Side-chain requirements for a nanobody against a ribonuclease P protein

A protein surface that mixes charged side chains, nonpolar patches and exposed backbone poses a chemical problem: a binder must cover the nonpolar parts while replacing the hydrogen bonds that polar groups otherwise make with water. Here that surface belongs to the ribonuclease P protein component from Akkermansiaceae, and the binder is a nanobody. All structures, and the binding outcomes judged from them, are computed rather than measured.

Target sequence: MTRAYEFAKVRSDGASSAGRLLVLSAAALPDPATESRFGIICTKKVGNAVLRNLLRRRIREILRQHGAPLASGYHVVVILRWRAAEADYAHLDKDFRKTLLRLQTQLNAKRTPAPCTA

Starting nanobody: EVQLLESGGGEVQPGGSLRLSCAASGFTFSIYSMSWYRQAPGKQREWVSTITDSGIIYYAESVKGRFTISRDNAKNTLYLQMSSLRAEDTAVYYCARFVIRMSGDPGPRSSVWGQGTLVTVKP

The two are predicted to dock like this:
């Protein structure tokens, strides 16, 4: 199971919400008790290796502080948009938190089973 | 090794209150964020609330203003004070330890939950 395949599956099968600086995608795991896994997509379009590593480190810290609502039962991917190249930590943090709220609304809707048709 | 044991569930009338506890052992409690989840009959498990190791608190919209999460690091215990209970709060409530696990990283086993405690709000 490759990271690229896992990320593509999350993006195709999961819910997504886009902020100004990043996109959050999450796909439910078969067992909601399974510990969630978090991935970061930060392509060369965002910047050089030094900048990309800085952004990954910042996203890891943001996830540590604010990722708890997605801590169990999901495969989550954070996708950095090109605008993230010039964002400071506070802007990334704010964009993440707003985007997370929108994503949670979508995930709650998907968790409700469709009515069984008679 | 990691053990989480929920307690405090029971039957209650609408509008009533209950306090849930979660006793933790097998890890350094004070450095982890802790969460409550619940699962109603026939529904998927849903996140309820989290308190971080630094004391930042989050609530699901459905419980905000009615539930209060807290922790006592000296007693290795997580709490959930529930008030203004409604029939839709009926569920098995689970305590969970929050850890960021990146794809490909080694991490805790998927069994980071307690066995749960049943809360029943009678109609």
């Amino acid at each position: 199971m490759t990271r690229a395949y896992e990320f593509a599956k999350v993006r195709s099968d999961g819910a997504s919400s886009a902020g100004r600086l990043l996109v959050l995608s999450a796909a439910a795991l078969p067992d909601p008790a399974t510990e969630s896994r978090f991935g970061i997509i930060c392509t060369k379009k965002v910047g050089n290796a030094v900048l990309r590593n800085l952004l990954r480190r910042r996203i890891r810290e943001i996830l540590r502080q604010h990722g708890a609502p997605l801590a169990s039962g999901y495969h989550v991917v954070v996708i950095l948009r090109w605008r993230a190249a010039e964002a400071d930590y506070a802007h990334l943090d704010k964009d993440f938190r707003k985007t997370l709220l929108r994503l949670q609304t979508q995930l709650n809707a998907k968790r409700t089973p469709a009515p069984c048709t008679a | 090794e990691v053990q989480l044991l929920e307690s405090g569930g029971g039957e209650v009338q609408p509008g009533g209150s209950l306090r849930l506890s979660c006793a933790a052992s097998g890890f350094t409690f004070s450095i982890y964020s802790m969460s409550w989840y619940r699962q109603a009959p026939g529904k998927q498990r849903e996140w309820v609330s989290t308190i971080t190791d630094s004391g930042i608190i989050y609530y699901a919209e459905s419980v905000k203003g009615r539930f209060t999460i807290s922790r006592d690091n000296a007693k290795n215990t997580l709490y959930l004070q529930m008030s203004s209970l409604r029939a839709e709060d009926t569920a098995v409530y689970y305590c969970a330890r929050f850890v960021i696990r990146m794809s490909g990283d080694p991490g805790p086993r998927s069994s980071v939950w307690g066995q749960g405690t049943l809360v029943t709000v009678k109609p």

Numbering is sequential along each chain and follows no antibody scheme. Initially, the binder's CDR3 loop pairs its backbone with target strand residue Phe38 and packs through Phe98, Ile100 and Met102. Binder residues Asp53, Arg101 and Asp105 form salt bridges with target Arg64, Glu35 and Arg60, respectively. Each variant is made from, and compared with, the best design so far, called the parent.

Trial 1 makes T50M/D53Q/V99E/S110N, and the modelled interaction gets weaker. In the parent, Thr50 rests against target Ala68 and Asp53 pairs with target Arg64. The variant cannot be placed reliably, so loss of that charge pair is only one possible cause.

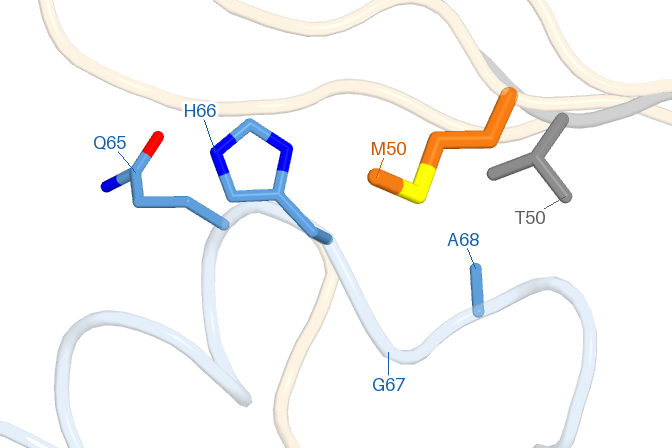
T50M is shown near target Gln65, His66, Gly67 and Ala68, with the old side chain gray, the new one orange and target residues blue. In every panel, a dashed line is a polar contact in that particular model; a bond that most other predictions lack is treated as absent in the text.

In trial 2, Y58Q strengthens the modelled interaction. In CDR2, Tyr58 only grazes target Gln65 and His66, whereas Gln58 packs against His66, and binder framework residue Tyr37 gains a hydrogen bond to the backbone of target Ala68. The slimmer side chain may fit this helix end better. The edit is carried forward.

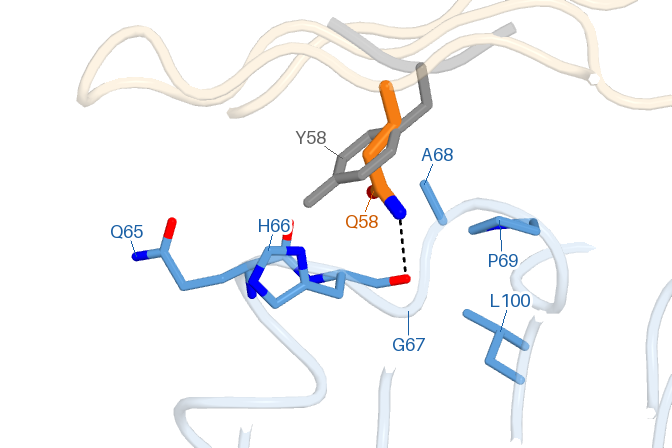
Y58Q is shown beside target Gln65, His66 and Pro69.

With R101G in trial 3, the modelled interaction becomes weaker. Glycine keeps the backbone hydrogen bond to target Phe38 but gives up the packing and salt bridge with target Glu35. Binder Arg109 now lies against that glutamate, apparently without making up the loss.

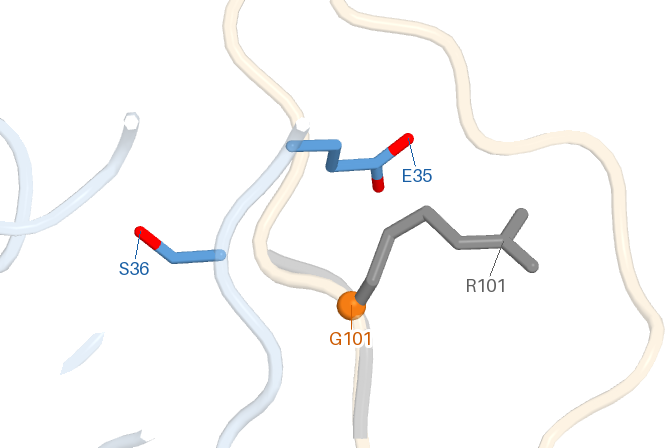
R101G is shown with target Glu35 and Ser36.

Trial 4, T52E, weakens the modelled interaction. Binder Thr52 packs against target Gln65, which the glutamate hardly reaches. A longer, charged side chain probably sacrifices a close fit without finding a partner for its charge.

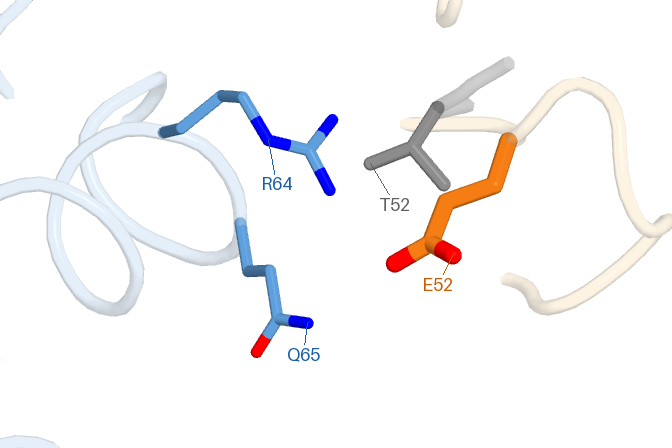
T52E is shown next to target Arg64 and Gln65.

Trial 5 introduces F98W/G104L, and the modelled interaction gets stronger. Binder Trp98 presents a larger ring to the same target residues, Arg64, Gly67, Ala68 and Ala71. Binder Leu104 reaches target Glu6, Phe7, Arg37 and His75, where glycine has no lasting contact. Either edit could help by burying more surface, although binder Tyr37 loses its hydrogen bond. Both pass into the parent.

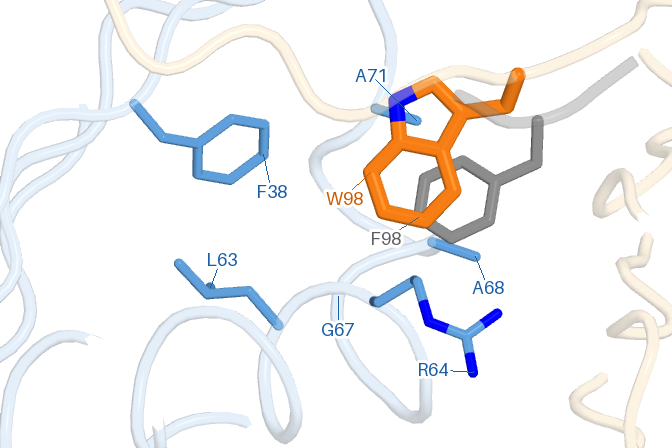
F98W is shown among target Phe38, Arg64, Gly67, Ala68 and Ala71.

In trial 6, R101D/L104W makes the modelled interaction much weaker. No dependable binding arrangement emerges. Aspartate would put a negative charge near target Glu35 in place of a salt bridge, and tryptophan might crowd the leucine's site, but their effects cannot be separated.

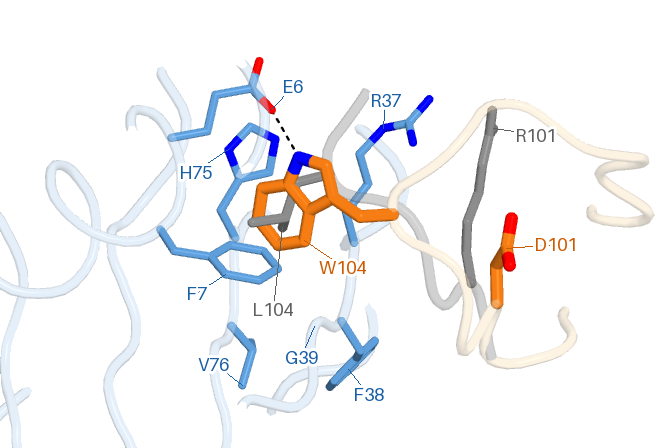
L104W and R101D are shown with target Glu6, Phe7, Arg37 and His75.

Trial 7 combines I56V/L104F/D105F/G107L and gives a far weaker modelled interaction. Binder Phe104 extends the leucine's contacts to target Val10 and Phe38. However, replacing binder Asp105 removes its salt bridge, in this parent with target Arg3, and its backbone hydrogen bond to target Arg37, while binder Val56 largely withdraws from target Gln65 and His66. The added aromatic packing seems insufficient compensation.

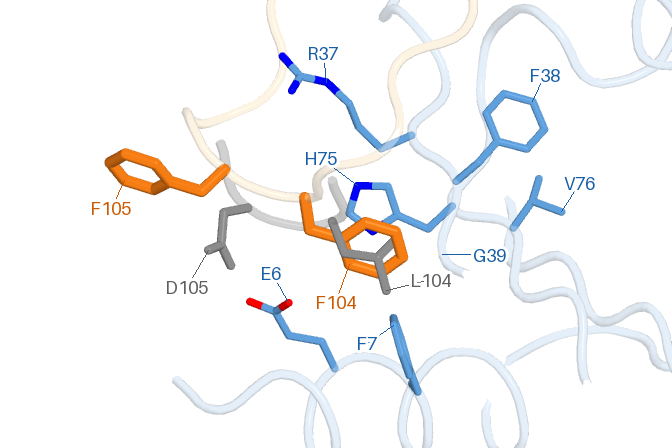
L104F and D105F are shown near target Phe7, Arg37, Phe38 and His75.

With M102L/S103H/G107A/P108E in trial 8, the modelled interaction weakens sharply. Binder Leu102 keeps methionine's contacts with target Phe38, Ile40 and Arg60 but misses Leu63, and binder Gln58 loses its hold on target His66. These losses may outweigh new hydrogen bonds from binder His103 to target Glu6 and Phe38, though no single edit can be blamed.

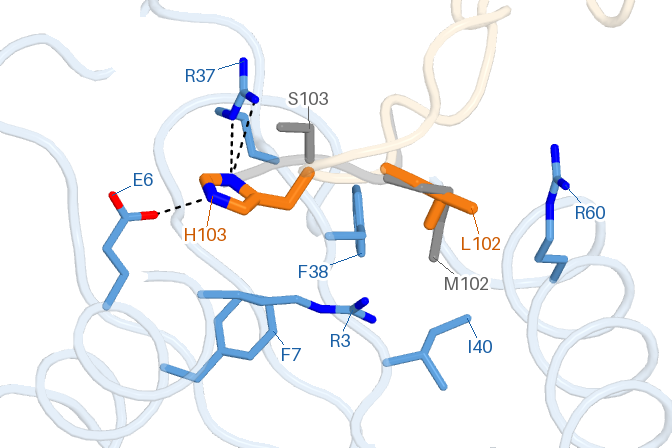
M102L and S103H are shown with target Glu6, Phe38, Ile40 and Arg60.

Trial 9, S35T/I100P/S103E/S110G, yields a stronger modelled interaction. Binder Glu103 pairs its backbone with target Phe38, packs against target Gly39 and His75, and hydrogen bonds to that histidine. Binder Thr35 meets target Ala68, and binder Pro100 adds target Arg64 to its contacts, perhaps also stiffening the loop. Binder Gly110 loses serine's hydrogen bonds to target Glu35, but binder Ile31 and Ser33 gain others to target Arg64. The edits share the credit and are all carried forward.

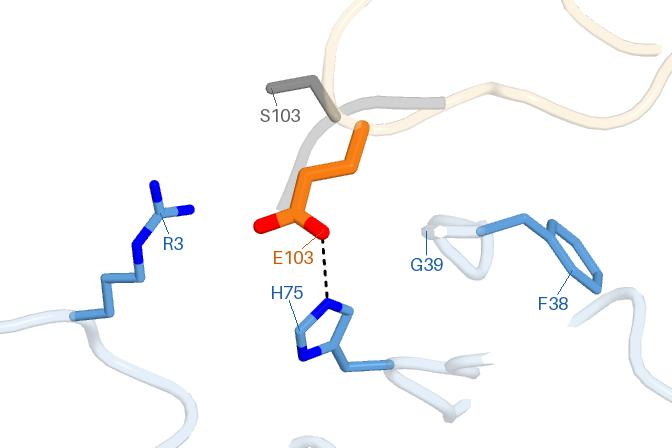
S103E is shown beside target Arg3, Phe38, Gly39 and His75.

In trial 10, S111R leaves the modelled interaction much weaker. The arginine forms a salt bridge with target Glu35, which serine only brushes, yet binder Thr35 and Tyr37 lose their contacts with target Ala68 and Ala71. The new pair may come at the cost of shifting the nanobody on that loop.

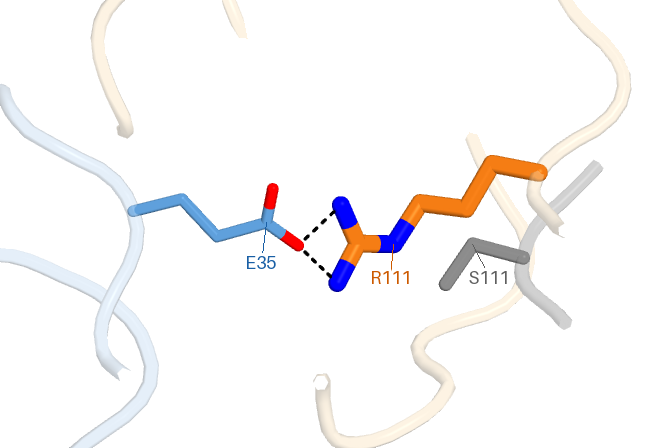
S111R is shown with target Glu35, the old binder laid onto the new pose.

Trial 11 makes D53E/V99F/E103D/S111T, and the modelled interaction is essentially unchanged. Both exchanged acids keep their partners, while binder Asp103 adds a salt bridge to target Arg37 and binder Phe99 packs against target Arg64. Binder Glu53, however, approaches the like charge of target Glu61, which may offset the gains. The parent is retained.

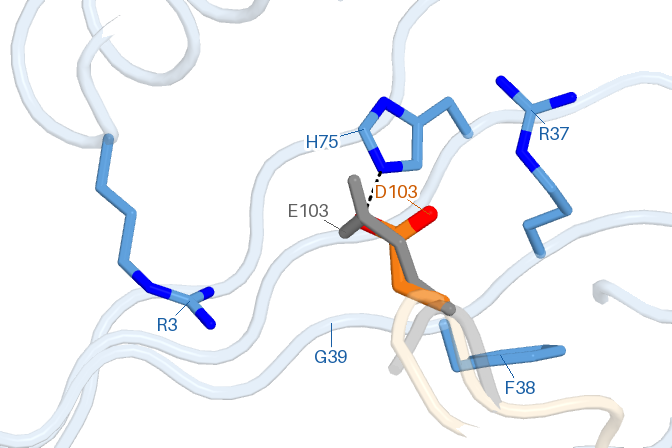
E103D is shown near target Arg37, Phe38, Gly39 and His75.

Under S33L/W98V/V99R/G110R in trial 12, the modelled interaction becomes far weaker. The parent's Trp98 packs broadly and hydrogen bonds to the backbone of target Leu63 and Arg64, roles that a valine side chain is unlikely to fill. The variant has no reliable placement, so this explanation is tentative.

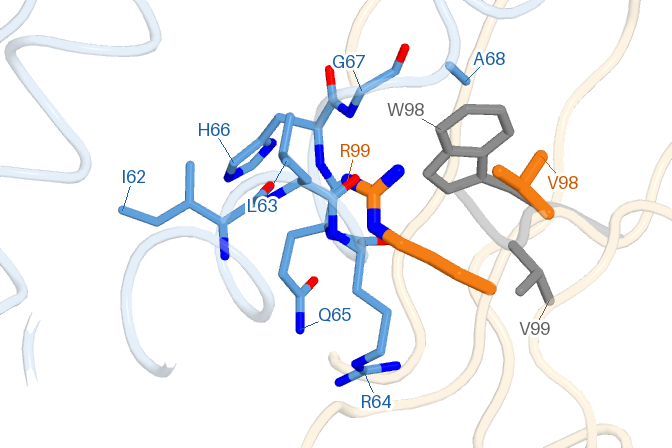
W98V and V99R are shown near target Leu63, Arg64 and Gly67, the variant laid onto the parent's pose.

Trial 13, Y32R/E103A, greatly weakens the modelled interaction. Binder Ala103 keeps the backbone pairing with target Phe38 but loses target Gly39 and His75. Binder Arg32 brings positive charge close to target Arg64, whose salt bridge with binder Asp53 disappears. Both repulsion and lost contacts could contribute.

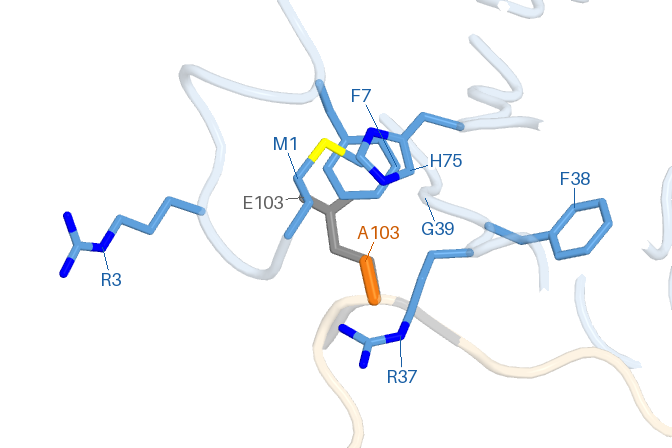
E103A is shown with target Phe7, Phe38, Gly39 and His75.

In trial 14, S33R/W98F produces a much weaker modelled interaction. Binder Phe98 touches the same residues as tryptophan but has no ring NH to donate to the target backbone. Binder Arg33 adds packing against target Arg64 and Gln65, while binder Ile31, Thr35 and Thr52 lose contacts. The missing donor, the bulky arginine or both may be responsible.

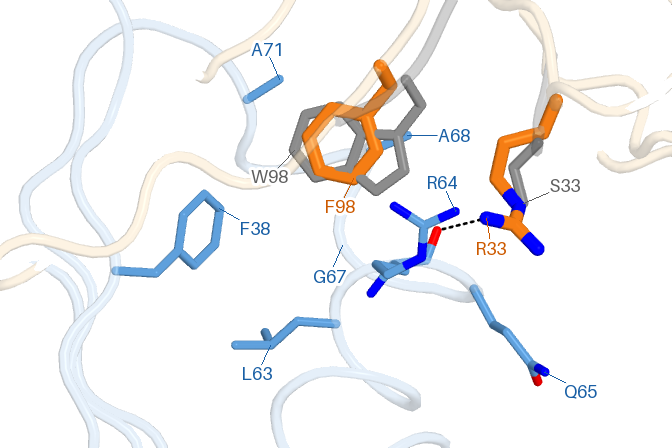
W98F and S33R are shown among target Leu63, Arg64, Gln65 and Ala68.

Trial 15 introduces R101W, and the modelled interaction gets far weaker. Tryptophan lies against target Glu35 and Arg37 and preserves the backbone bond to target Phe38, but the salt bridge is gone and binder Thr35 leaves target Ala68. Together with the glycine variant, this suggests that bulk cannot substitute for positive charge here.

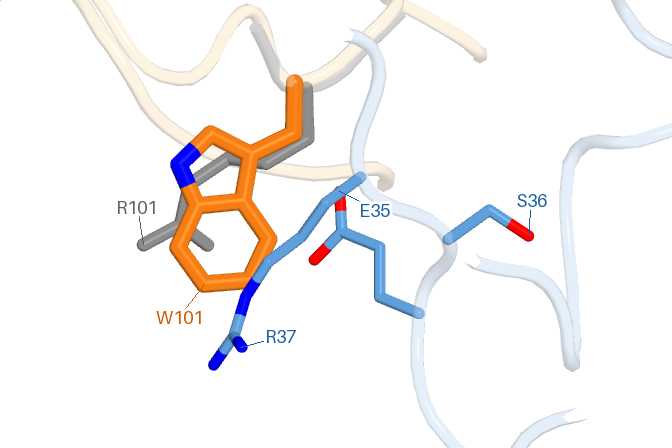
R101W is shown beside target Glu35, Ser36 and Arg37.

With T35D/W98R/R101E/E103D in trial 16, the modelled interaction is much weaker. The variant's contacts cannot be assigned with confidence. Plausibly, charges at binder positions 35 and 98 suit the nonpolar patch around target Ala68 poorly, and binder Glu101 repels target Glu35.

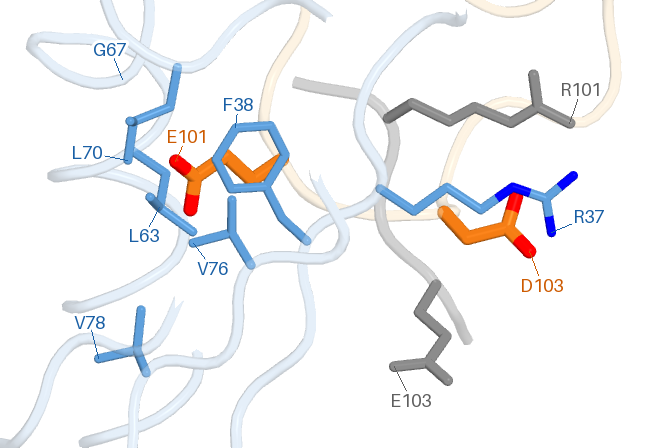
E103D and R101E are shown with target Arg37, Phe38 and Leu63, the variant laid onto the parent's pose.

In trial 17, I31D/P100I weakens the modelled interaction. Both positions keep their partners, so their own contacts do not explain the result. Elsewhere, binder Ser33 loses its hydrogen bond to target Arg64 and binder Glu103 its packing against target His75, possibly through a change in loop shape.

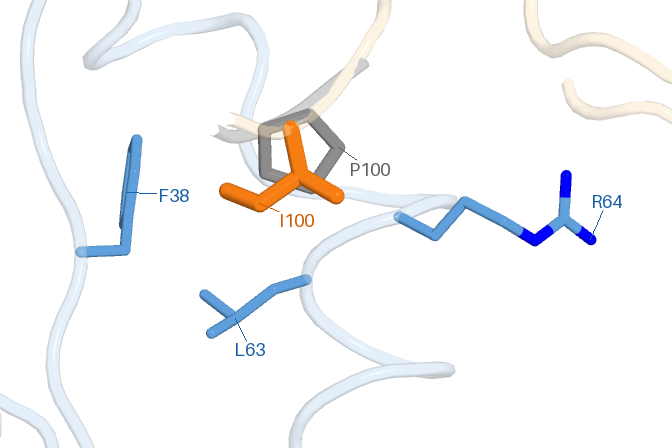
P100I is shown with target Phe38, Leu63 and Arg64.

The best design of the series is that of trial 9, carrying S35T/Y58Q/F98W/I100P/S103E/G104L/S110G. Its modelled interaction is far stronger than that of the start, and its interface is predicted with confidence.

Final nanobody: EVQLLESGGGEVQPGGSLRLSCAASGFTFSIYSMTWYRQAPGKQREWVSTITDSGIIQYAESVKGRFTISRDNAKNTLYLQMSSLRAEDTAVYYCARWVPRMELDPGPRGSVWGQGTLVTVKP

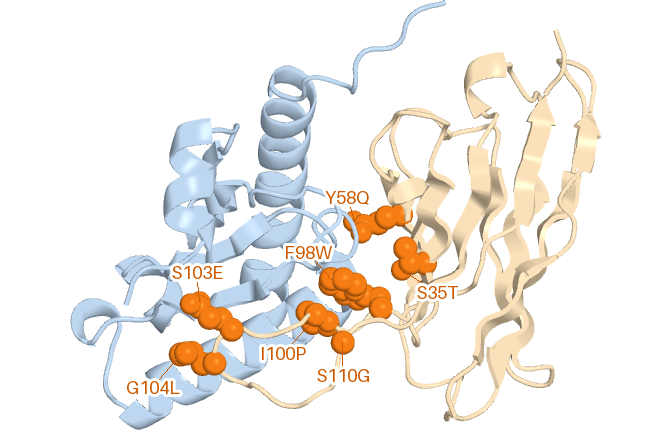
The whole final complex is shown with the target pale blue, the binder pale orange and side chains that differ from the start as orange spheres.

The predictions favor a CDR3 that pairs its backbone with target Phe38 and covers the neighboring helix. On the binder, this means a large, hydrogen-bond-donating ring at Trp98, compact packing at Pro100, a positive charge at Arg101 facing target Glu35, a long nonpolar chain at Met102, and an acid at position 103 beside target His75. Of these, only Arg101 is tested by single edits. Binder Leu104 arrives in a favorable pair but is not among the final interface's main contacts.

Around that core, the predictions favor small polar binder residues at positions 33, 35 and 52, an acid at 53 facing target Arg64, and glutamine at 58 against target His66. They disfavor removing or reversing the charge at binder position 101 and, on the evidence of combined edits, shrinking binder Trp98 or placing positive charge near target Arg64. They also weigh against an added salt bridge that comes with loss of the contacts at target Ala68 and Ala71.